# Side-chain swaps in a nanobody against a Spiroplasma protein

The target is the PvuRts1 I-like SET and RING associated domain-containing protein from Spiroplasma.

Target sequence: MSNSLIHEILKKKEITTDDRITFRTILDVISSLFTDENNISSLTGTYKISENEQVWFPNFVLDKNREKEILNGYATYPSKDLTKIFQVDTHKTTENRIKLSQKQKNLNLVVFGKFFEKEKIGYHFLGVFVFDRFADEDCKVMVYKRISKKCMLR

Starting nanobody, numbered straight along the chain rather than by an antibody scheme: QVQLQESGGGLVQAGDSLRLSCTTSGSSFSNLSVGWFRQAPGEEREFGASISSRGRTKYADSVKGRFTISRDNAKNTVYLQMNSLKAEDTAVYYCAANVFVNSDEEELYPYWGQGTQVTVSS

Backbone model:
Amino acid sequence: MSNSLIHEILKKKEITTDDRITFRTILDVISSLFTDENNISSLTGTYKISENEQVWFPNFVLDKNREKEILNGYATYPSKDLTKIFQVDTHKTTENRIKLSQKQKNLNLVVFGKFFEKEKIGYHFLGVFVFDRFADEDCKVMVYKRISKKCMLR
Amino acid sequence: QVQLQESGGGLVQAGDSLRLSCTTSGSSFSNLSVGWFRQAPGEEREFGASISSRGRTKYADSVKGRFTISRDNAKNTVYLQMNSLKAEDTAVYYCAANVFVNSDEEELYPYWGQGTQVTVSS
Repeated sequence: MSNSLIHEILKKKEITTDDRITFRTILDVISSLFTDENNISSLTGTYKISENEQVWFPNFVLDKNREKEILNGYATYPSKDLTKIFQVDTHKTTENRIKLSQKQKNLNLVVFGKFFEKEKIGYHFLGVFVFDRFADEDCKVMVYKRISKKCMLR
Repeated sequence: QVQLQESGGGLVQAGDSLRLSCTTSGSSFSNLSVGWFRQAPGEEREFGASISSRGRTKYADSVKGRFTISRDNAKNTVYLQMNSLKAEDTAVYYCAANVFVNSDEEELYPYWGQGTQVTVSS
């Protein structure tokens, strides 16, 4: 089943949110989608595809633990319709959060988010995201927005 | 848990003022950020105004200068003073709370009231 889906994805050279494929590990994503016939990954450094593109593997907090993890000062989770990702970090200064957002200003993030809920555990392709804005004046919450449900593969 | 109850809605004429109240119970009010959101018939819910636990405020552009949000910690209540009301302000107004940030992003608010209708006739 999953090998058949991966074959179709590679044949069309694109992955979409409609492909409904789940990966168990980051290595599974890289080896399946970002590795050539010689087993050489096309990603460099921190999962960079190109100067303006990188892969992001956020760990999404369980829905039932969301408020607790937010109050503990660090949480990542998607909106219900999966068009946004909220990244909470209260352990960084506002200045450092702004500096991070500036580094992301023109960066496309190819997102494979890890869910921990039993019915959907694993990495799911959620689309291509960009940093959109801070949700608050103290810059505790970064909002990323989906700009595409599709990502072209090489 | 936090429970929220709106009051003060009603029917008014364009140009009138109206004050909404959001009273909280349950968790400590002093740690809550509270927002007002509104939803007109057939439209998406939109941000109006919010106030942090420390009193910082944020306003949507559509209500800046006309709406004032405030809080009274002794009464566990947040107020929305709405002046110079327009027909476009007709909506169900919801208060919402979180224990974390003052934000215009509704998905950051886990606690919601049931809403109060505001109708502005021309």

All structures and binding effects here are model predictions, so experiments might show something different.

## L108→V

Q: In the nanobody's CDR3 loop, L108 rests against the target's F86 and V141. Is L108→V a predicted upgrade?

A: No, a predicted downgrade. The variant cannot be placed on the target with confidence, so there are no new contacts to inspect. Valine is hydrophobic like leucine but shorter, and it may not reach the same surface. The starting sequence remains the working design.

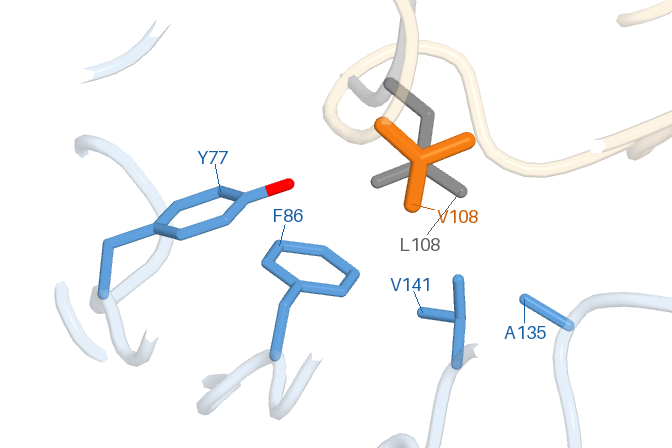
L108→V is shown with the old side chain in gray, the new one in orange, and target residues Y77, F86, A135 and V141 in blue. Here and below, any dashes link polar atoms that lie close in one sampled model; the text goes by what most predictions agree on, which may be fewer bonds.

## K58→R and E107→D

Q: The binder's K58, in CDR2, sits near a like charge, target R133. Its E107, in CDR3, touches target S79 and F86 and hydrogen-bonds to the backbone of K80. Is the variant with K58→R and E107→D predicted to bind the target more strongly?

A: Yes, it appears to bind more strongly in the model. R58 hydrogen-bonds to the backbone of target A135 and lies against E137. D107 stays against target F86 and forms a salt bridge with K84, while binder V101 loses touch with target K140. Less charge repulsion and the new salt bridge could each help, but neither swap is tested alone. Both enter the working design.

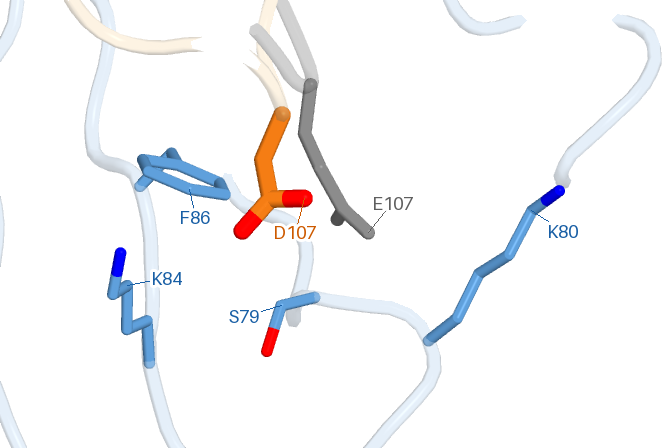
E107→D is shown with target residues S79, K80, K84 and F86.

## R58→L and S103→K

Q: The binder's R58 and its CDR3 residue S103 each hydrogen-bond to the backbone of target A135. Assume R58→L and S103→K are introduced. Is binding predicted to drop?

A: Yes, it is predicted to drop sharply, and no reliable bound arrangement emerges. Leucine's side chain cannot form a hydrogen bond, and lysine may be too long for the space serine occupies. Either swap could be responsible, and neither is kept.

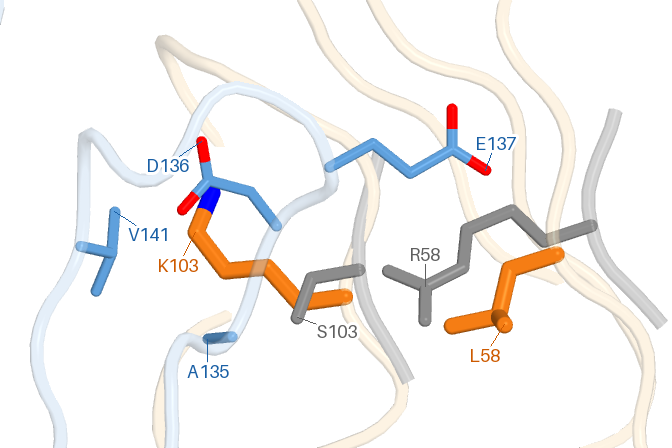
S103→K and R58→L are shown with target residues A135, D136, E137 and V141.

## S103→T

Q: Binder S103 offers a small hydroxyl-bearing side chain and hydrogen-bonds to the backbone of target A135. Is S103→T an upgrade in the model?

A: Yes, a predicted upgrade. T103 keeps the same hydrogen bond. Nearby, binder D107 gains contact with target S79 and binder L108 with target Y77, although binder R58 leaves target E137. Threonine retains the hydroxyl and adds a methyl branch, which may steady the loop in a shape that suits the target. T103 joins the working design.

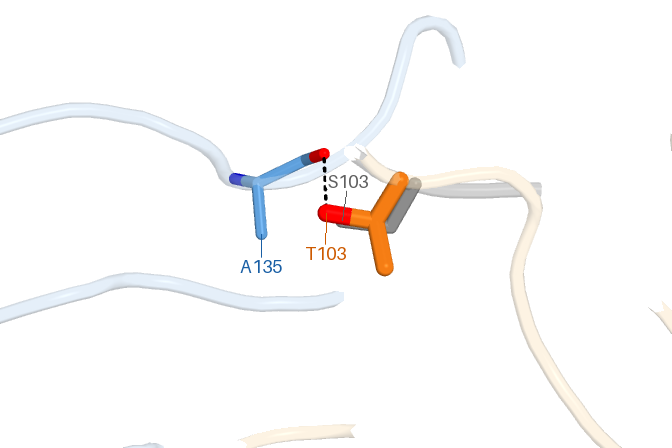
S103→T is shown beside target residue A135.

## V101→A

Q: V101, in the binder's CDR3, nestles against target D136 and V141. Is the V101→A variant predicted to bind more strongly?

A: No, its predicted binding is much weaker. Alanine still meets target D136 but no longer reaches V141. Farther along the loop, binder E105 shifts its packing from target K84 to R133, and binder D107 loses its salt bridge with target K84. Trimming the valine probably leaves a gap that changes how the loop sits. The working design keeps V101.

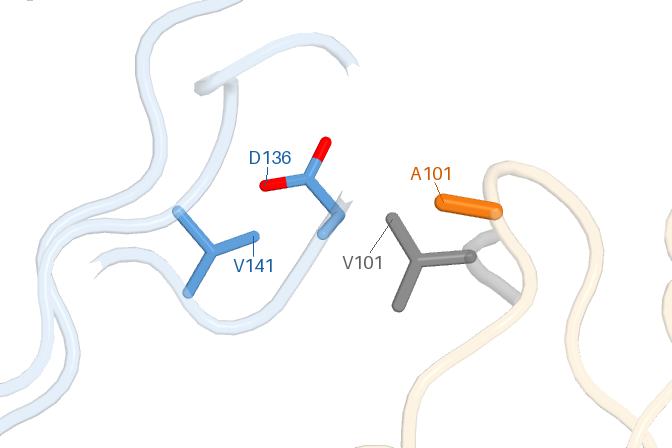
V101→A is shown with target residues D136 and V141.

## V99→R

Q: The binder's V99, in CDR3, lies against E67 and L71 on a target helix. Assume V99→R is introduced. Is binding predicted to drop?

A: No, it is predicted to rise. R99 forms a salt bridge with target E67 and still leans on L71. Arginine probably suits this spot because its hydrocarbon stem can cover the leucine while its charged tip pairs with the glutamate.

The rest of the loop adjusts too. Binder E105 and Y111 gain packing against target R133 and E67, respectively. Binder D107 trades its salt bridge with target K84 for a hydrogen bond to the K80 backbone, and binder L108 parts from target Y77 and F86. R99 is carried forward.

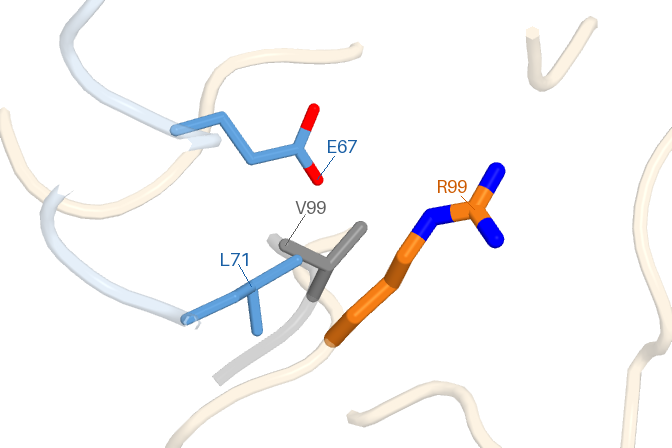
V99→R is shown with target residues E67 and L71.

## E105→W and P110→K

Q: In the binder's CDR3, E105 lies against target K84, F86 and R133, forming salt bridges with the lysine and arginine. Binder P110 only grazes target E67. Is E105→W with P110→K a predicted upgrade?

A: No, a large predicted downgrade. W105 spreads over target K84, F86, R133, A135 and V143, and binder K110 forms a salt bridge with target E67. However, the glutamate's salt bridges are gone, binder R58 loses its bond to target A135, and binder D107 lets go of target S79 and K80. A broad aromatic surface may be a poor substitute for a negative charge between basic residues, and removing proline may also reshape the loop. These effects cannot be separated, and both swaps are discarded.

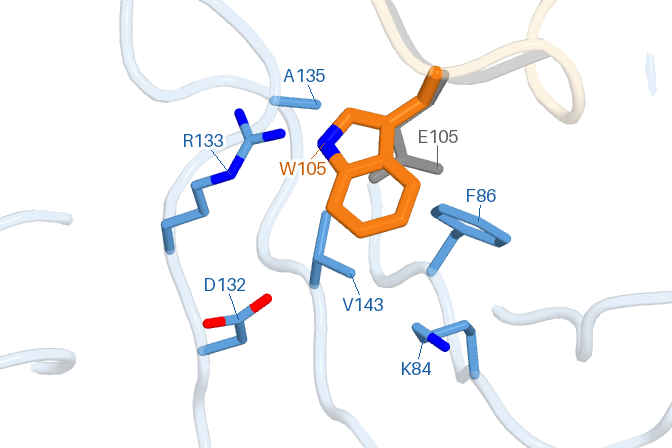
E105→W is shown with target residues K84, F86, D132, R133, A135 and V143.

## R58→Y

Q: Binder R58 reaches from CDR2 to hydrogen-bond with the backbone of target A135. Is the R58→Y variant predicted to bind more strongly?

A: No, it appears to bind more weakly in the model. Y58 lacks that bond and only brushes target E137, while binder R99 slips off target L71. A flexible, positive side chain may suit the neighborhood of the target's acidic D136 and E137 better than a neutral ring does. R58 stays.

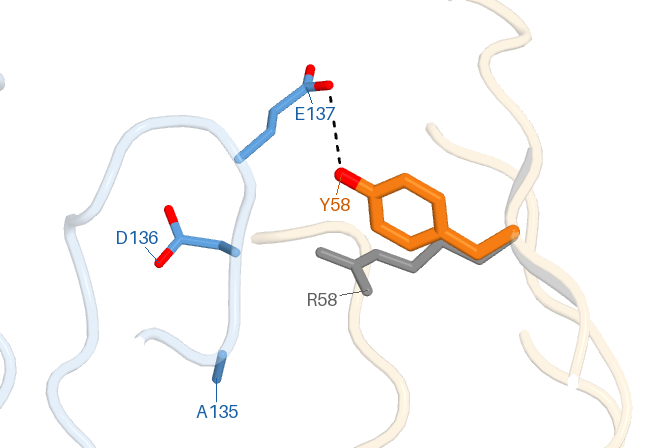
R58→Y is shown with target residues A135, D136 and E137.

## S53→R and V101→F

Q: The binder's S53, in CDR2, has no lasting contact with the target, and its V101 now touches target D136. Assume S53→R and V101→F are introduced. Is binding predicted to drop?

A: No, it is predicted to stay about level. R53 finds no stable partner, while F101 reaches target I70, V88, D136 and V141. Its binder neighbor F100 gives up target V88 and picks up E67 and L71. Meanwhile, binder R99 loses target L71, and binder R58 loses its bond to target A135. The new ring seems partly to take over surface that its neighbors already cover, so gains and losses may cancel. Neither swap is adopted.

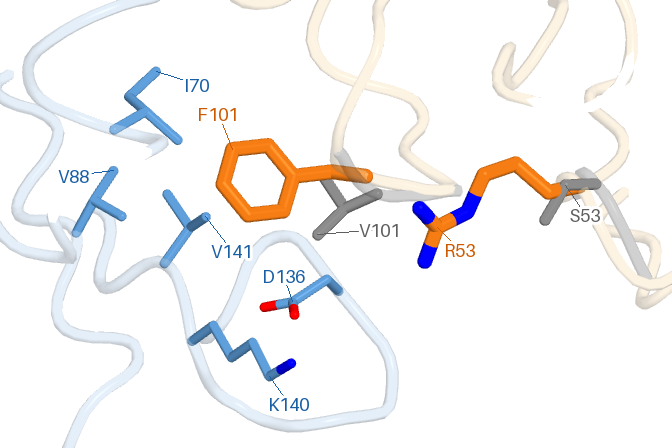
V101→F and S53→R are shown with target residues I70, V88, D136, K140 and V141.

## D107→Q

Q: Binder D107 touches target S79 and F86 and hydrogen-bonds to the backbone of K80. Is D107→Q an upgrade in the model?

A: No, a predicted downgrade. Glutamine makes the same contacts, so they do not explain the result. Elsewhere, binder V101 gains target V141 and binder R58 loses its bond to target A135. One possibility is that a negative charge helps near the target's K80 and K84 even without a persistent salt bridge. The working design keeps D107.

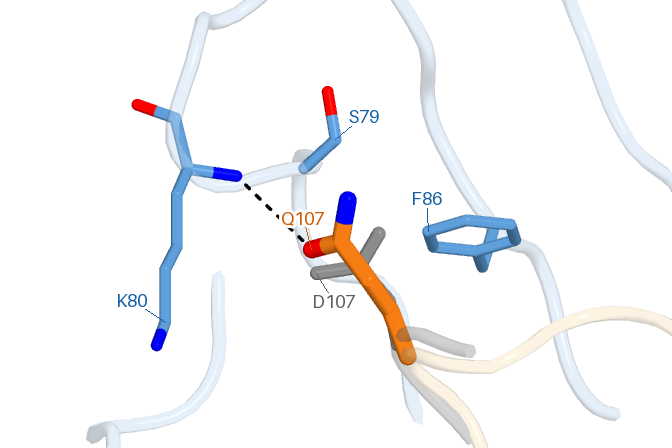
D107→Q is shown with target residues S79, K80 and F86.

## R54→S

Q: R54, in the binder's CDR2, has no consistent partner on the target. Is the R54→S variant predicted to bind more strongly?

A: No, predicted binding appears comparable. Serine does not engage the target either, which probably explains the tolerance. Binder R58 loses its hydrogen bond to target A135 at no clear cost, suggesting that this bond alone is not decisive. The working design is unchanged.

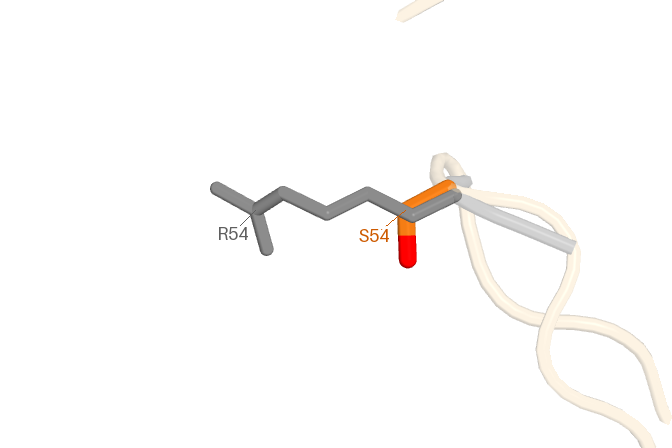
R54→S is shown with no target residue near enough to be drawn.

## S28→A

Q: The binder's S28 lies in CDR1 and makes no sustained contact with the target. Assume S28→A is introduced. Is binding predicted to drop?

A: No, it is predicted to stay roughly level. Alanine also finds no partner, and the other contacts are unchanged. The hydroxyl here seems to contribute little to the interface. The swap is not carried forward.

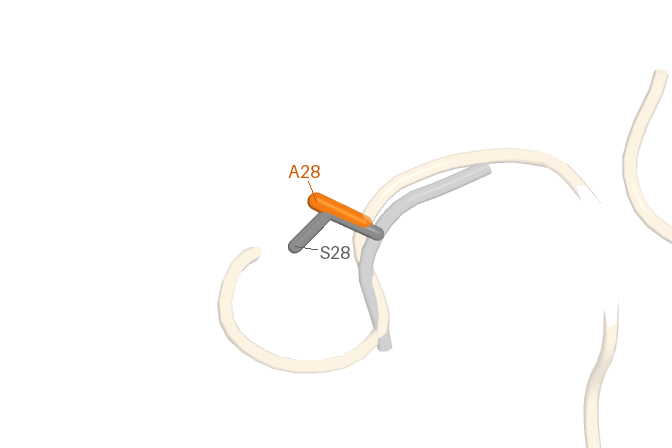
S28→A is shown with no target residue within drawing distance.

## F100→M

Q: In the binder's CDR3, F100 sits against target I70, V88, T90, K140 and V141. Is F100→M a predicted upgrade?

A: No, a predicted downgrade. Methionine retains only target I70 and V88. Binder V101, T103 and L108 gain packing against target K140, A135 and Y77, respectively, but this apparently does not compensate. A broad, rigid ring probably fills this largely nonpolar patch better than a slender, flexible chain. F100 stays.

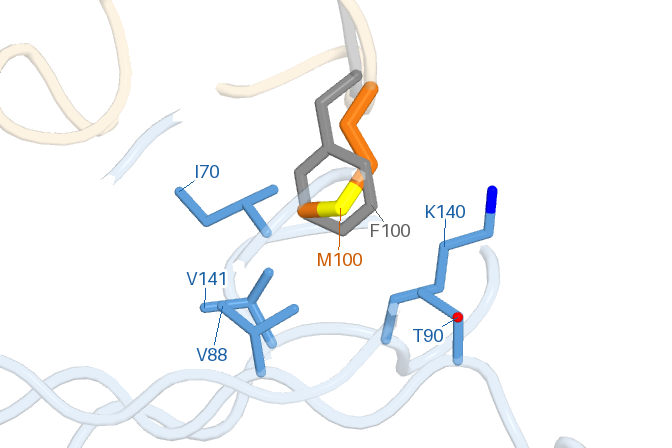
F100→M is shown with target residues I70, V88, T90, K140 and V141.

## L108→A

Q: In the working design, binder L108 rests on target V141. Is the L108→A variant predicted to bind more strongly?

A: No, it is predicted to bind far more weakly, and its position on the target is uncertain. Valine is already a setback here, and the still smaller alanine is a large one. Leucine's bulk may both fill space at the interface and support the shape of CDR3, so it could matter more than its modest contact suggests. L108 is retained.

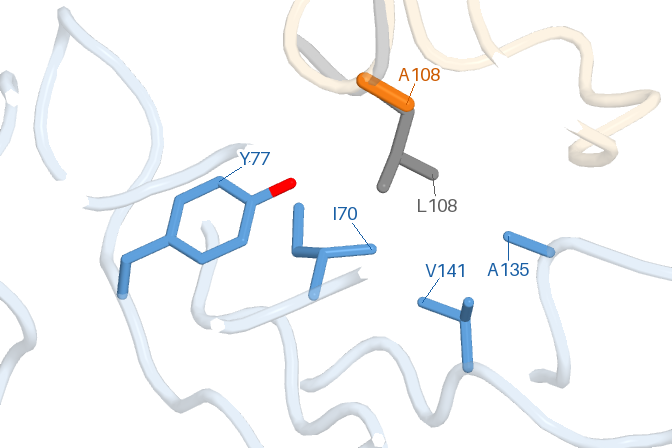
L108→A is shown laid onto the earlier design's pose, with target residues I70, Y77, A135 and V141.

## T103→V and Y111→T

Q: Binder T103 hydrogen-bonds to the backbone of target A135. Y111, also in CDR3, lies against target E67 and hydrogen-bonds to it. Assume T103→V and Y111→T are introduced. Is binding predicted to drop?

A: Yes, it is predicted to drop steeply. V103 touches target A135 without the hydrogen bond, T111 has no lasting contact, and binder R99 loses target L71. Binder D104 gains a backbone-to-backbone hydrogen bond with target A135, and binder R58 and E105 gain contact with target D136 and V143, respectively. Valine's missing hydroxyl and threonine's short reach at 111 could both hurt, in unknown proportions. Neither swap is kept.

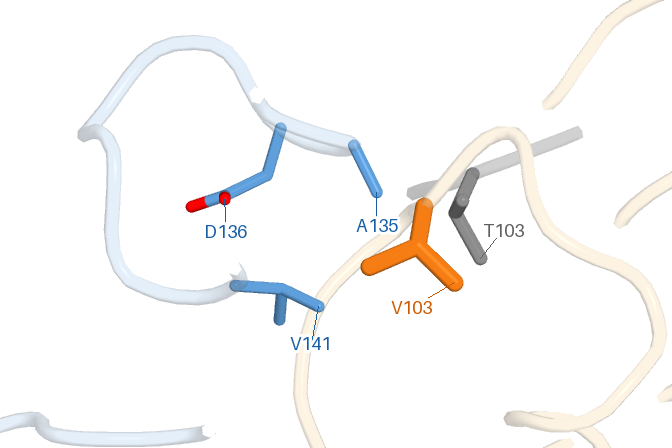
T103→V is shown with target residues A135, D136 and V141.

## T103→A

Q: Binder T103 meets the target through its hydrogen bond to the A135 backbone. Is T103→A, on its own, an upgrade in the model?

A: No, a predicted downgrade. Alanine only skims target A135. As in the design containing V103, the backbone of binder D104 bonds to target A135 instead, and binder R99 loses target L71. This repeated shift suggests that the hydroxyl at 103 helps position the loop. The working design keeps T103.

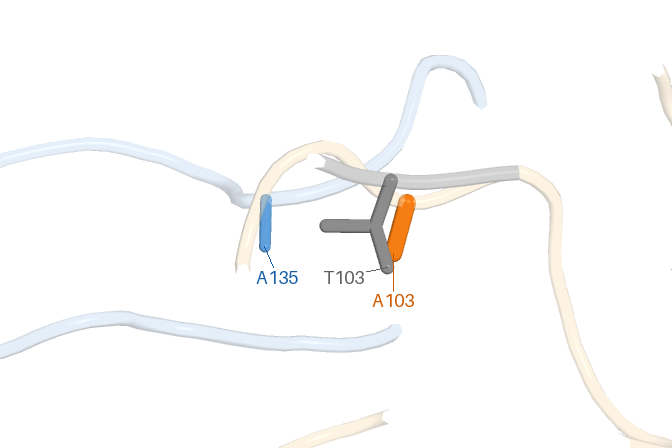
T103→A is shown beside target residue A135.

## R56→T and F100→L

Q: The binder's R56, in CDR2, forms a salt bridge with target E137, and its F100 covers target I70, V88, T90, K140 and V141. Is the variant with R56→T and F100→L predicted to bind more strongly?

A: No, it appears to bind more weakly in the model. T56 hardly reaches target E137, and L100 holds only target I70 and V88. Binder V101 picks up target K140 and V141, and binder L108 picks up target Y77. Leucine's reduced footprint echoes methionine's, but the lost salt bridge may contribute as well. Both swaps are set aside.

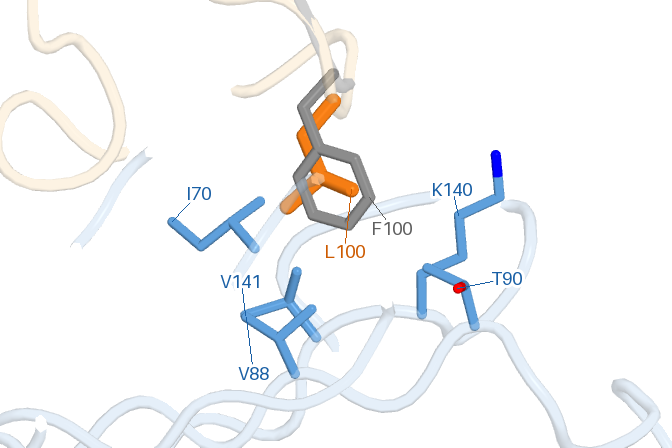
F100→L is shown with target residues I70, V88, T90, K140 and V141.

## K58→R, V99→R, S103→T and E107→D together

The best design overall carries these four swaps. It is predicted to bind far better than the starting nanobody, and its interface is modelled with confidence.

Final sequence: QVQLQESGGGLVQAGDSLRLSCTTSGSSFSNLSVGWFRQAPGEEREFGASISSRGRTRYADSVKGRFTISRDNAKNTVYLQMNSLKAEDTAVYYCAANRFVNTDEEDLYPYWGQGTQVTVSS

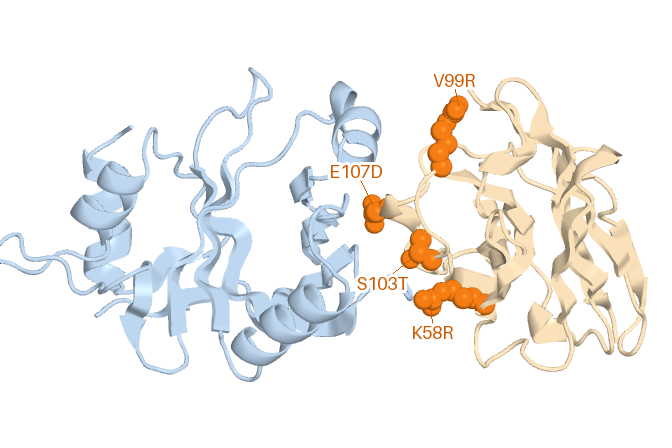
The whole final complex is shown with the target in pale blue, the binder in pale orange, and the side chains that differ from the start as orange spheres.

## What this target wants from a binder

The predictions favor an interface carried mainly by CDR3, with a hydrophobic center over the target's I70, V88 and V141. There the binder does best with an aromatic ring at 100, at least valine's bulk at 101, and leucine at 108.

Around that center, they favor matched charges and well-placed hydroxyls. Arginine at binder position 99 pairs with target E67, which binder Y111 also engages. The binder's acidic D104, E105 and D107 face the target's basic patch around R133, K84 and K80, while its R56 and R58 meet the acidic target loop around E137. Threonine is the best residue tried at 103, where it bonds to the backbone of target A135. Single swaps support the choices at 58, 99, 103 and 107, whereas those at 56, 104, 105 and 111 rest on contacts or paired swaps.

The predictions argue against shrinking the hydrophobic side chains, removing the hydroxyl at 103, or giving up complementary charges for bulk. The swaps tried at binder positions 28, 53 and 54, which lack stable target partners, bring no evident gain.